# Fitting an antibody to a DUF2642 protein

This site posed a problem of mixed chemistry. Greasy valine and isoleucine side chains lay along its strands, near a run of acidic residues interrupted by an arginine. A binder had to cover the oily surface while finding partners for charges that would otherwise prefer water.

The target was a DUF2642 domain-containing protein from an unclassified Geomicrobium, possibly just one domain of it. All structures and binding effects here came from computer prediction, not laboratory measurement.

Target sequence: MIRWLLKCFCFRPQTLKGLLYKKVGKQVQVFTPFGVVSGTVVAVRGDYVVQIDADDREVLTNLWKIEMINEI

Starting antibody Fv: VH: QVQLVQSGAEVAKPGTSVKLSCKASGYTSDRFHEQWVKQRPGQGLEWIGTIFFDYDITGYAQKFQGKATLTADKSSKTVYMHLSSLASEDSAVYYCARSDFDEKSTKPYWGQGTSVTVSS VL: DIVMTQSHLSMSTSLGDPVSITCKASQDVGSFLAWYQQKPGQSPRRLIYSTSNRAIGVPDRFTGSGAGTDFTFTISSVQAEDLAVYYCQQKFGLTRTFGGGTKLEIK

Structure prediction before any mutation:
């Protein structure tokens, strides 16, 4: 709990942006307080990541809302 | 009404190249992805590659790496597929299929297919 | 590349009977699977996406199920117009792969 919360609280958009940029073209789960977005990362912008999900939706997730990511 | 129109049939000699095109009419979105699919006579569907138009990201089947190249003209929203070093096994019908990101659309929209014949 | 295997090249059935076509992935593809129909002389048509969602205008006799590596496409009551070849396609990541196809023949 505390270790995970510290990682989330310490995640800066610049550090997360660099990590997500390495995931472009990969299947990724992005965890937010409102749910999980599973899809292919196609872009990383200034303050959000773009994924294409199984329903062919463009899902834009604000980097500041991301709690965890998992490449699958 | 979205209609995909593919370029006309090609007859080519072995070792040459061909460039096929796929253009939409009535489709105004610049947010789409488009796959290209090969089908030899009496055979199944083979996925060649997909281009994500707005994001300039392309994926290819391993078999078609170095054989097929997908590019796009942003102003006309036309996608091209270049086939290099043509051989007899490249003789097939080639389809394009384009999908927007709208859940309510009737995607994917398929082109009519382009026949490529490689003969000496 | 992820290999998609449809174990039956063809299947024969009677009008009104159910039929199921299977597809197996060489790795876990989650729910990123679609089913296509191709009638003779026509371009393919997507029937099912995201494993179990019917595309717009697709009759409810067509269903999809499965997850991970094992997927099934079912026609609950086969009709004459269902004569076609059926393909699964995985959409995991940037690549796609079609299965080899299963031809449905009607007795």
């Amino acid at each position: 709990m505390i270790r995970w919360l510290l990682k989330c609280f310490c995640f800066r958009p610049q550090t997360l942006k660099g990590l997500l940029y390495k995931k472009v073209g990969k299947q990724v789960q992005v965890f937010t307080p409102f749910g999980v977005v599973s899809g292919t990362v196609v872009a990383v912008r200034g303050d959000y990541v773009v994924q294409i999900d199984a329903d062919d939706r463009e899902v834009l997730t604000n980097l500041w809302k991301i709690e965890m990511i998992n490449e699958i | 009404q979205v209609q995909l129109v593919q370029s006309g049939a090609e007859v080519a000699k072995p070792g040459t190249s061909v460039k096929l095109s796929c253009k939409a009419s009535g489709y105004t979105s610049d947010r789409f992805h488009e796959q290209w699919v090969k089908q030899r006579p009496g055979q199944g569907l083979e996925w060649i590659g997909t281009i994500f138009f707005d994001y300039d990201i392309t994926g290819y089947a391993q078999k078609f790496q170095g054989k097929a190249t997908l590019t796009a003209d942003k102003s006309s929203k036309t996608v091209y597929m270049h086939l290099s070093s043509l051989a007899s096994e490249d003789s097939a019908v080639y389809y394009c299929a384009r999908s927007d990101f709208d859940e309510k659309s009737t995607k994917p929209y398929w082109g009519q297919g382009t026949s490529v014949t490689v003969s000496s | 590349d992820i290999v998609m295997t449809q174990s039956h090249l063809s299947m024969s059935t009677s009008l009104g009977d159910p039929v199921s076509i299977t597809c197996k992935a060489s790795q876990d593809v989650g729910s990123f699977l679609a089913w296509y129909q191709q009638k003779p002389g026509q371009s393919p048509r997507r029937l099912i996406y995201s494993t179990s969602n019917r595309a717009i205008g697709v009759p409810d006799r067509f269903t999809g199920s499965g997850a991970g590596t094992d997927f099934t496409f079912t026609i609950s009551s086969v009709q004459a117009e269902d004569l076609a070849v059926y393909y699964c396609q995985q959409k995991f990541g940037l690549t796609r792969t079609f299965g080899g196809g299963t031809k449905l023949e009607i007795k």

Numbering runs sequentially along each chain, not by an antibody convention. Each mutant was built on the parent, meaning the best design up to that point.

## 1. Heavy-chain E103W + light-chain N53H

Computationally, this mutant bound comparably to the parent, which was kept. In CDR-H3, tryptophan gave up the salt bridge from Glu103 to target Arg57 and found no lasting replacement. In CDR-L2, histidine preserved the hydrogen bond from Asn53 to target Asp55. The salt bridge therefore looked dispensable.

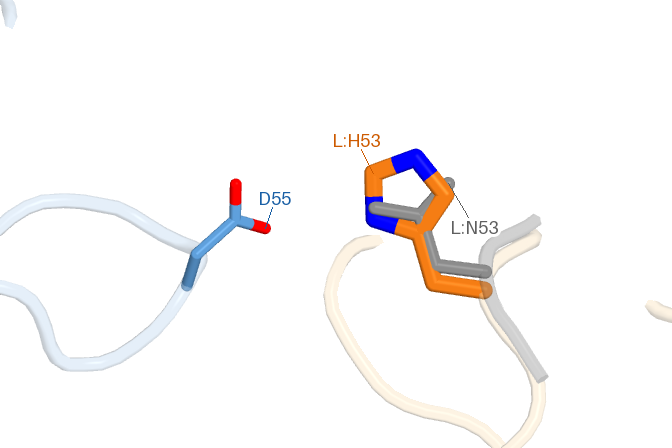
Light-chain N53H beside target Asp55, with the old side chain gray, the new one orange and the target's residues blue. The close-ups each come from a single predicted structure, whose polar contacts are dashed; the description keeps to bonds found in a majority of the models.

## 2. Light-chain F92G

Under F92G, predicted affinity fell steeply, and the swap was discarded. Phe92 in CDR-L3 had rested against target Gln27 and Ile72; glycine, having no side chain, held neither. Light-chain contacts with target Ala54 and Asp55 also slipped. The ring had probably anchored this edge of the interface.

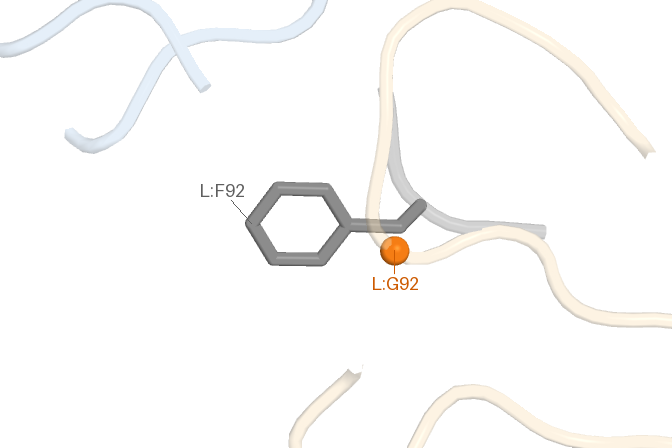
Light-chain F92G, with the old binder laid onto the new pose and no target residue close enough to draw.

## 3. Heavy-chain F101T + E103S + light-chain T51A + K91S

Versus the parent, this mutant was predicted to bind equally well and was not adopted. Heavy-chain Thr101 retained phenylalanine's contacts with target Ile52 and Glu58 and added hydrogen bonds to Glu58. The serines surrendered salt bridges, heavy-chain 103 with target Arg57 and light-chain 91 with target Asp56, although heavy-chain Ser99 now hydrogen-bonded to Asp56. Light-chain 51 had no stable contact either way. Gains and losses may have cancelled.

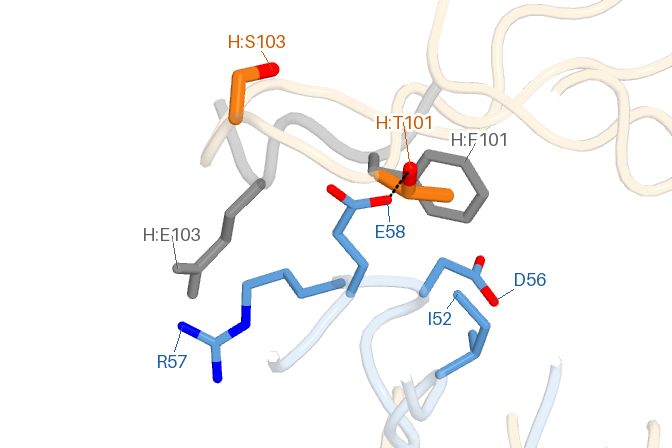
Heavy-chain F101T + E103S with target Ile52, Asp56, Arg57 and Glu58.

## 4. Heavy-chain F101R

Modelled binding was reduced after F101R, so the parent stayed. Arginine formed a salt bridge with target Glu58 but abandoned target Ile52, and heavy-chain Glu103 lost its bridge to target Arg57. An ion pair must repay the cost of shedding water, and this one apparently could not also make up for the lost hydrophobic contact.

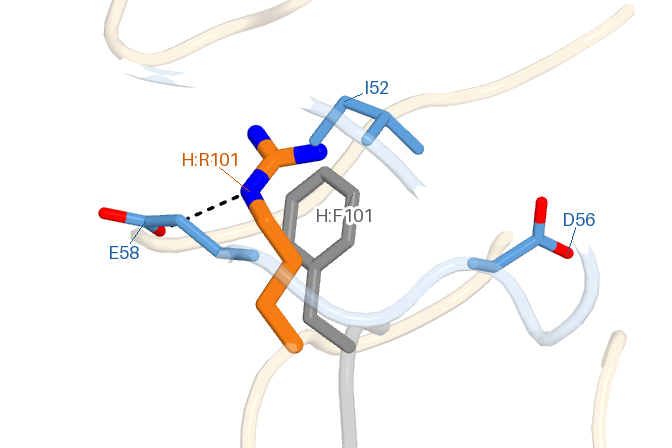
Heavy-chain F101R with target Ile52, Asp56 and Glu58.

## 5. Heavy-chain R31G + light-chain F92L

In the model, this mutant bound far less favorably than the parent and was dropped. Glycine removed the CDR-H1 salt bridge from Arg31 to target Glu58. Light-chain Leu92 still met target Gln27 but no longer reached Ile72, and light-chain Phe32 lost part of its footprint. Either swap could have been responsible.

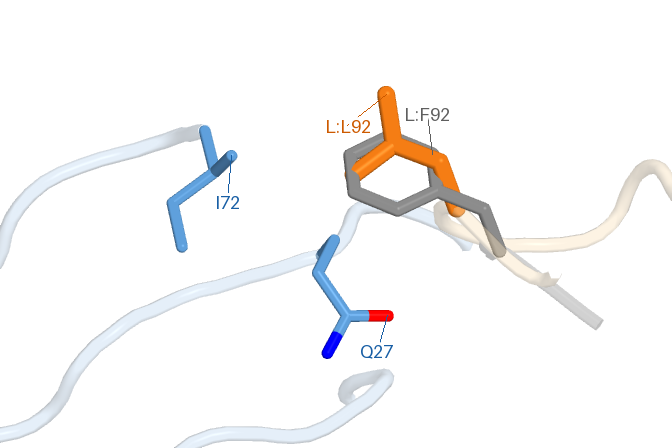
Light-chain F92L with target Gln27 and Ile72.

## 6. Heavy-chain K107S + light-chain F92Q

With these swaps, computed affinity dropped sharply, and neither was kept. Heavy-chain Lys107 had only brushed target Asp55 and Asp56, and serine lost even that. Light-chain Gln92 merely grazed target Gln27 and Ile72. A polar amide is a poor partner for isoleucine, making position 92 the likelier culprit, though it was not tested separately.

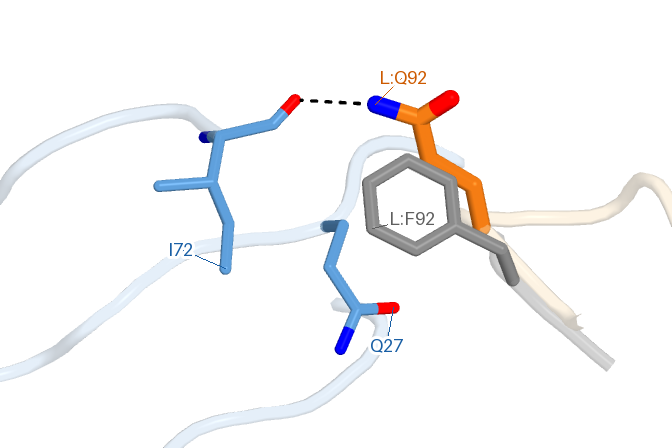
Light-chain F92Q with target Gln27 and Ile72.

## 7. Heavy-chain F101I

Against the parent, F101I was predicted to bind worse and was set aside. Isoleucine lay against target Arg57 and Glu58 instead of Ile52 and Glu58, while the CDR-L2 hydrogen bonds to target Asp55 disappeared. Hydrophobicity alone was evidently insufficient. Arginine had also missed Ile52, whereas the tolerated threonine mutant had kept it, suggesting that placement mattered.

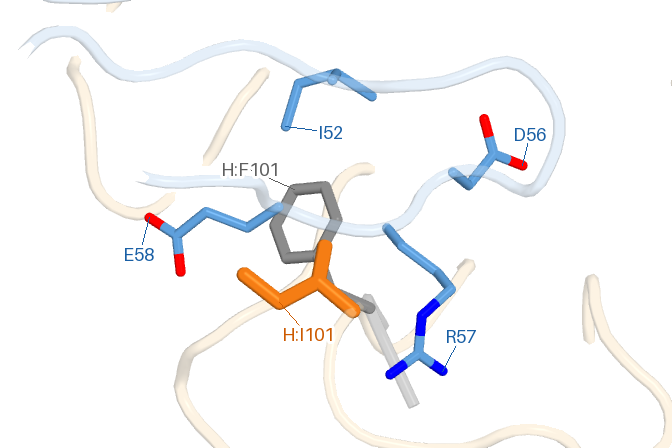
Heavy-chain F101I with target Ile52, Asp56, Arg57 and Glu58.

## 8. Light-chain N53K

Predicted binding improved after N53K, and this mutant became the parent. Asparagine had offered target Asp55 a hydrogen bond; lysine lay alongside it and formed a salt bridge. Nearby, light-chain Ser50 gained a hydrogen bond to the backbone of target Ala54. A full positive charge plausibly suited this acidic loop better than asparagine or the mostly neutral histidine.

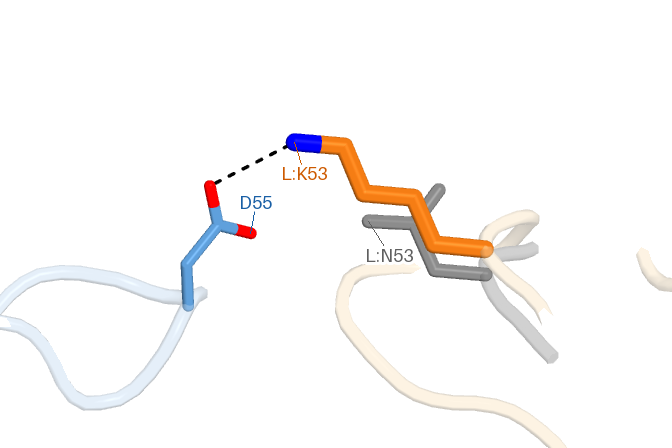
Light-chain N53K with target Asp55.

## 9. Heavy-chain I57V + light-chain F92P

Computationally, this mutant compared very unfavorably with the parent and was discarded. In CDR-H2, the shortened residue 57 shifted from target Val42 to Val24. Light-chain Pro92 kept target Gln27 but lost Ile72, and light-chain Lys53 ended up near the like-charged target Arg57. Proline also constrains the backbone, so several causes were possible.

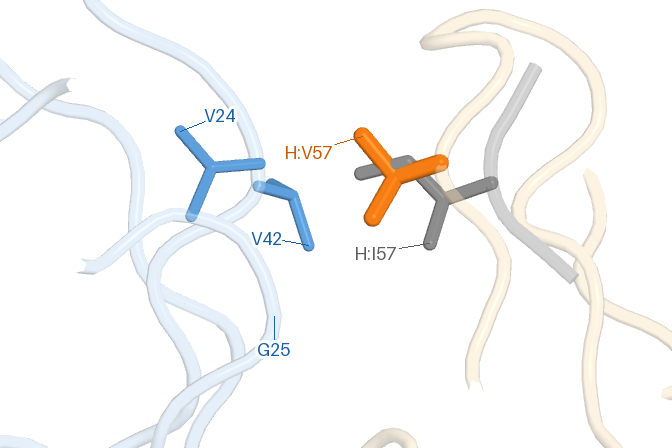
Heavy-chain I57V with target Val24, Gly25 and Val42.

## 10. Light-chain F92M

Under F92M, predicted affinity hardly moved, and the parent was retained. Methionine contacted both target Gln27 and Ile72, as phenylalanine had. The position apparently did not require an aromatic ring: a flexible, nonpolar side chain with enough reach could serve.

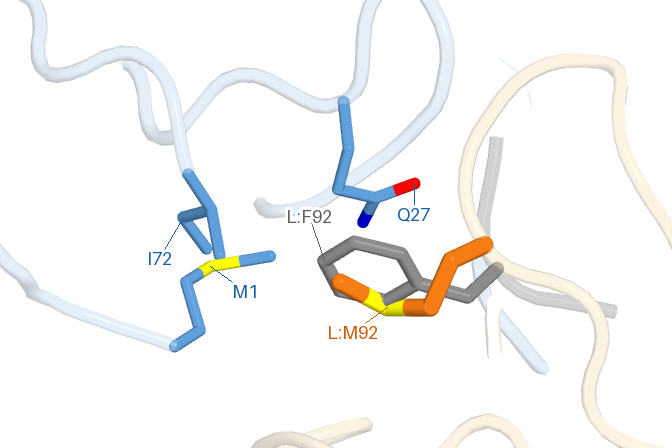
Light-chain F92M with target Met1, Gln27 and Ile72.

## 11. Heavy-chain I57V + light-chain F32Y

Relative to the parent, this mutant was expected to bind worse and was not kept. Heavy-chain Val57 touched target Val24 as well as Val42. In CDR-L1, Tyr32 added hydrogen bonds to target Gln27 and the Ser38 backbone but lost phenylalanine's contacts with target Gly39 and Asp53. Accommodating the hydroxyl may have unseated the ring, though the valine could also have contributed.

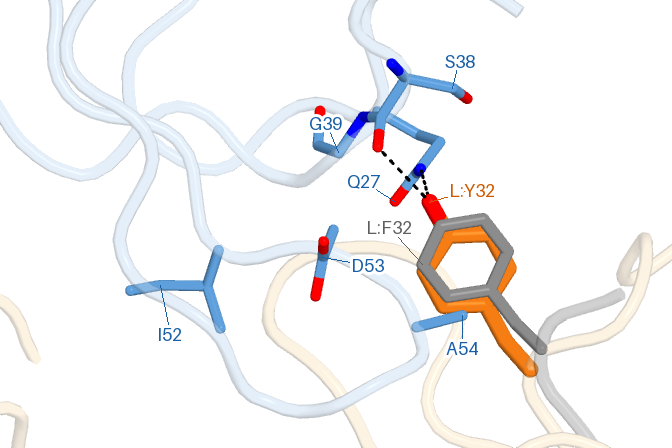
Light-chain F32Y with target Gln27, Ser38, Gly39, Ile52, Asp53 and Ala54.

## 12. Heavy-chain I57L + light-chain F32L + F92L + L94P

Computed binding was greatly reduced after these swaps, and all were dropped. The antibody adopted a different pose. Heavy-chain 57 moved from target Val42 to Tyr48. Light-chain 32 shifted to target Thr40 and Ile52, light-chain 92 left target Gln27 and Ile72, and light-chain 94 traded target Gly25 and Thr40 for a backbone hydrogen bond to Arg45. Every replacement was nonpolar, so the original fit probably depended on shape too.

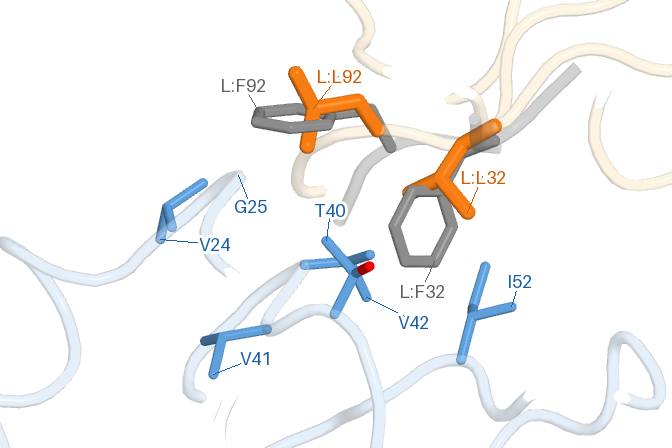
Light-chain F32L + F92L with target Val24, Gly25, Thr40, Val41, Val42 and Ile52, the old binder laid onto the new pose.

## 13. Heavy-chain Y55F + F101S + light-chain F32H + Y49M

In the prediction, this mutant bound much less favorably than the parent, which stayed. Without its hydroxyl, heavy-chain 55 lost its hydrogen bond to target Glu58, and it also left target Val42 and Ala43. Heavy-chain Ser101 bonded to the Glu58 backbone but released target Ile52. Light-chain His32 lost target Gly39 and Asp53, while framework Met49 preserved contact with target Asp55. No single swap could be blamed.

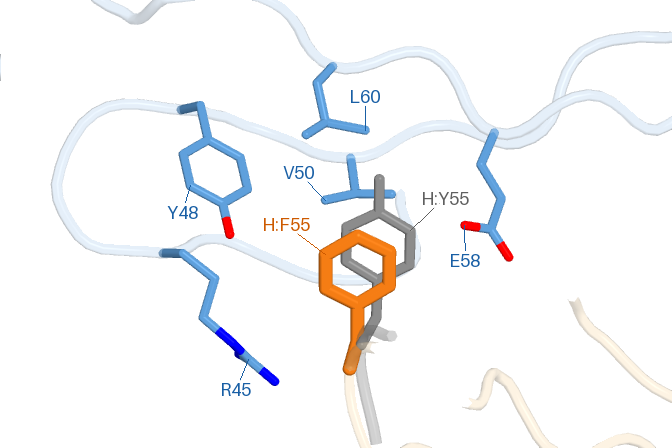
Heavy-chain Y55F with target Arg45, Tyr48, Val50, Glu58 and Leu60, the old binder laid onto the new pose.

## 14. Light-chain G93V

Under G93V, modelled affinity plunged, and the swap was rejected. The backbone of Gly93 had hydrogen-bonded to target Gln27 and Thr40; valine only skimmed them, and neighboring Leu94 lost its contact with Thr40. Glycine probably allowed a close approach or a backbone shape that branched valine could not.

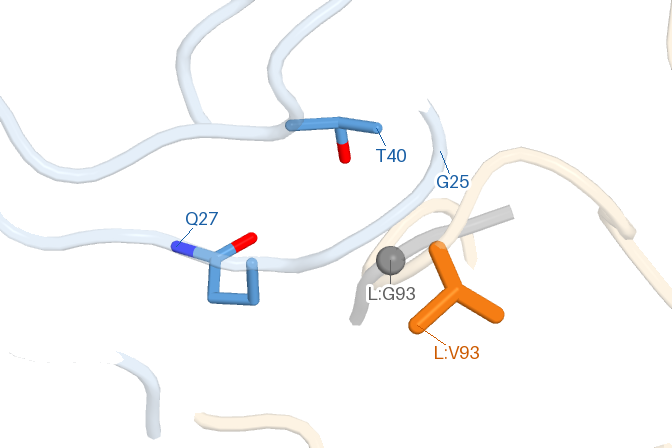
Light-chain G93V with target Gly25, Gln27 and Thr40.

## 15. Heavy-chain D100Q + F101L + light-chain F92M + L94N

Versus the parent, this mutant was predicted to bind better, and all its swaps were carried forward. Heavy-chain Leu101 held target Ile52 and Glu58 and added Asp56. Heavy-chain Gln100, like the aspartate before it, only grazed Asp56, but it removed a negative charge nearby. Light-chain Met92 kept target Gln27 and Ile72, while Asn94 gave up target Thr40 and gained a backbone-to-backbone hydrogen bond with Gly25. F92M alone had been neutral, so the gain presumably involved the other swaps.

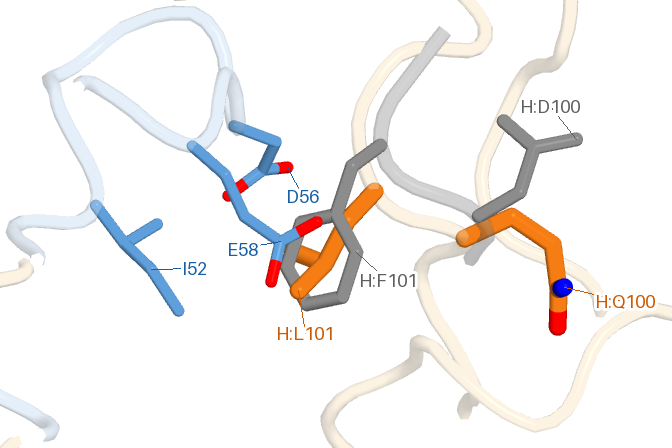
Heavy-chain F101L + D100Q with target Ile52, Asp56 and Glu58.

## 16. Heavy-chain R31K + Y55R

Predicted binding was severely reduced after these swaps, and the parent stood. Lys31 retained a positive charge but not the salt bridge to target Glu58. Arg55 still touched target Val42 and Ala43, yet lost tyrosine's hydrogen bond to Glu58 and sat near target Arg45. Repulsion and the neglected glutamate may both have counted.

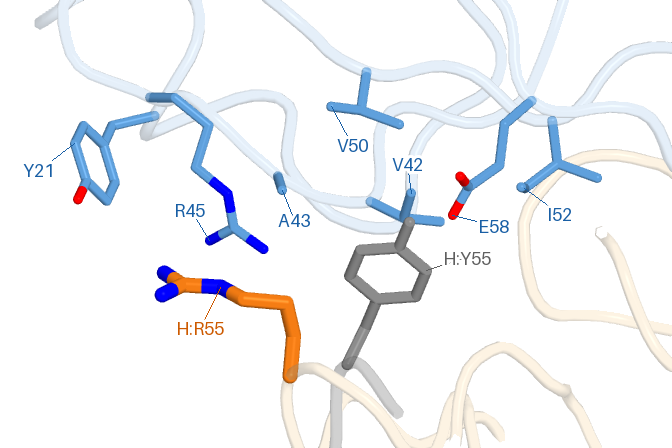
Heavy-chain Y55R with target Tyr21, Val42, Ala43, Arg45, Val50, Ile52 and Glu58.

## 17. Heavy-chain S99T + K107E

Computationally, this mutant compared favorably with the parent and replaced it. Thr99 settled against target Asp56, which serine had only brushed. Position 107 made no lasting target contact before or after, leaving its role unexplained. Heavy-chain Asp102 lost its hydrogen bonds to target Asp56 and Glu58, while Leu101, Glu103 and Lys104 gained backbone hydrogen bonds to target Arg57. CDR-H3 may have reseated, but neither swap could be credited alone.

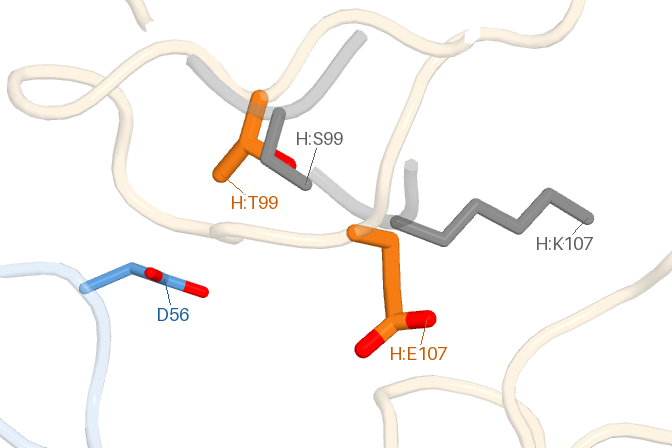
Heavy-chain S99T + K107E with target Asp56.

## What the target wanted

The best design combined heavy-chain S99T + D100Q + F101L + K107E with light-chain N53K + F92M + L94N. It was predicted to bind far better than the starting antibody, with a confidently modelled interface.

Final design: VH: QVQLVQSGAEVAKPGTSVKLSCKASGYTSDRFHEQWVKQRPGQGLEWIGTIFFDYDITGYAQKFQGKATLTADKSSKTVYMHLSSLASEDSAVYYCARTQLDEKSTEPYWGQGTSVTVSS VL: DIVMTQSHLSMSTSLGDPVSITCKASQDVGSFLAWYQQKPGQSPRRLIYSTSKRAIGVPDRFTGSGAGTDFTFTISSVQAEDLAVYYCQQKMGNTRTFGGGTKLEIK

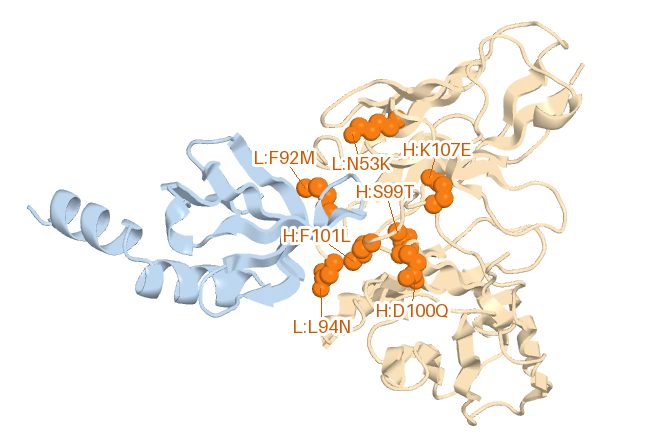
The final complex, with the target pale blue, the binder pale orange and side chains differing from the start as orange spheres.

On the light chain, the predictions favored glycine at 93 against target Gln27 and Thr40, and phenylalanine or methionine at 92 to reach target Ile72. They favored lysine at 53 for target Asp55, while Arg46 and Lys91 paired with target Asp56 in the final model. Phe32 was best left in place, although it was only changed alongside other residues.

On the heavy chain, they favored a residue at 101 that reached target Ile52, such as phenylalanine or leucine. With the same caveat about combined swaps, they supported keeping Arg31 and Tyr55 around target Glu58, with Tyr55 and Ile57 covering target Val42. Backbone hydrogen bonds served target Arg57 without a salt bridge.

The predictions argued against adding bulk at light-chain 93, losing contact from light-chain 92 to target Ile72, placing positive charge near target Arg45, and buying a new polar bond at the cost of established nonpolar contact.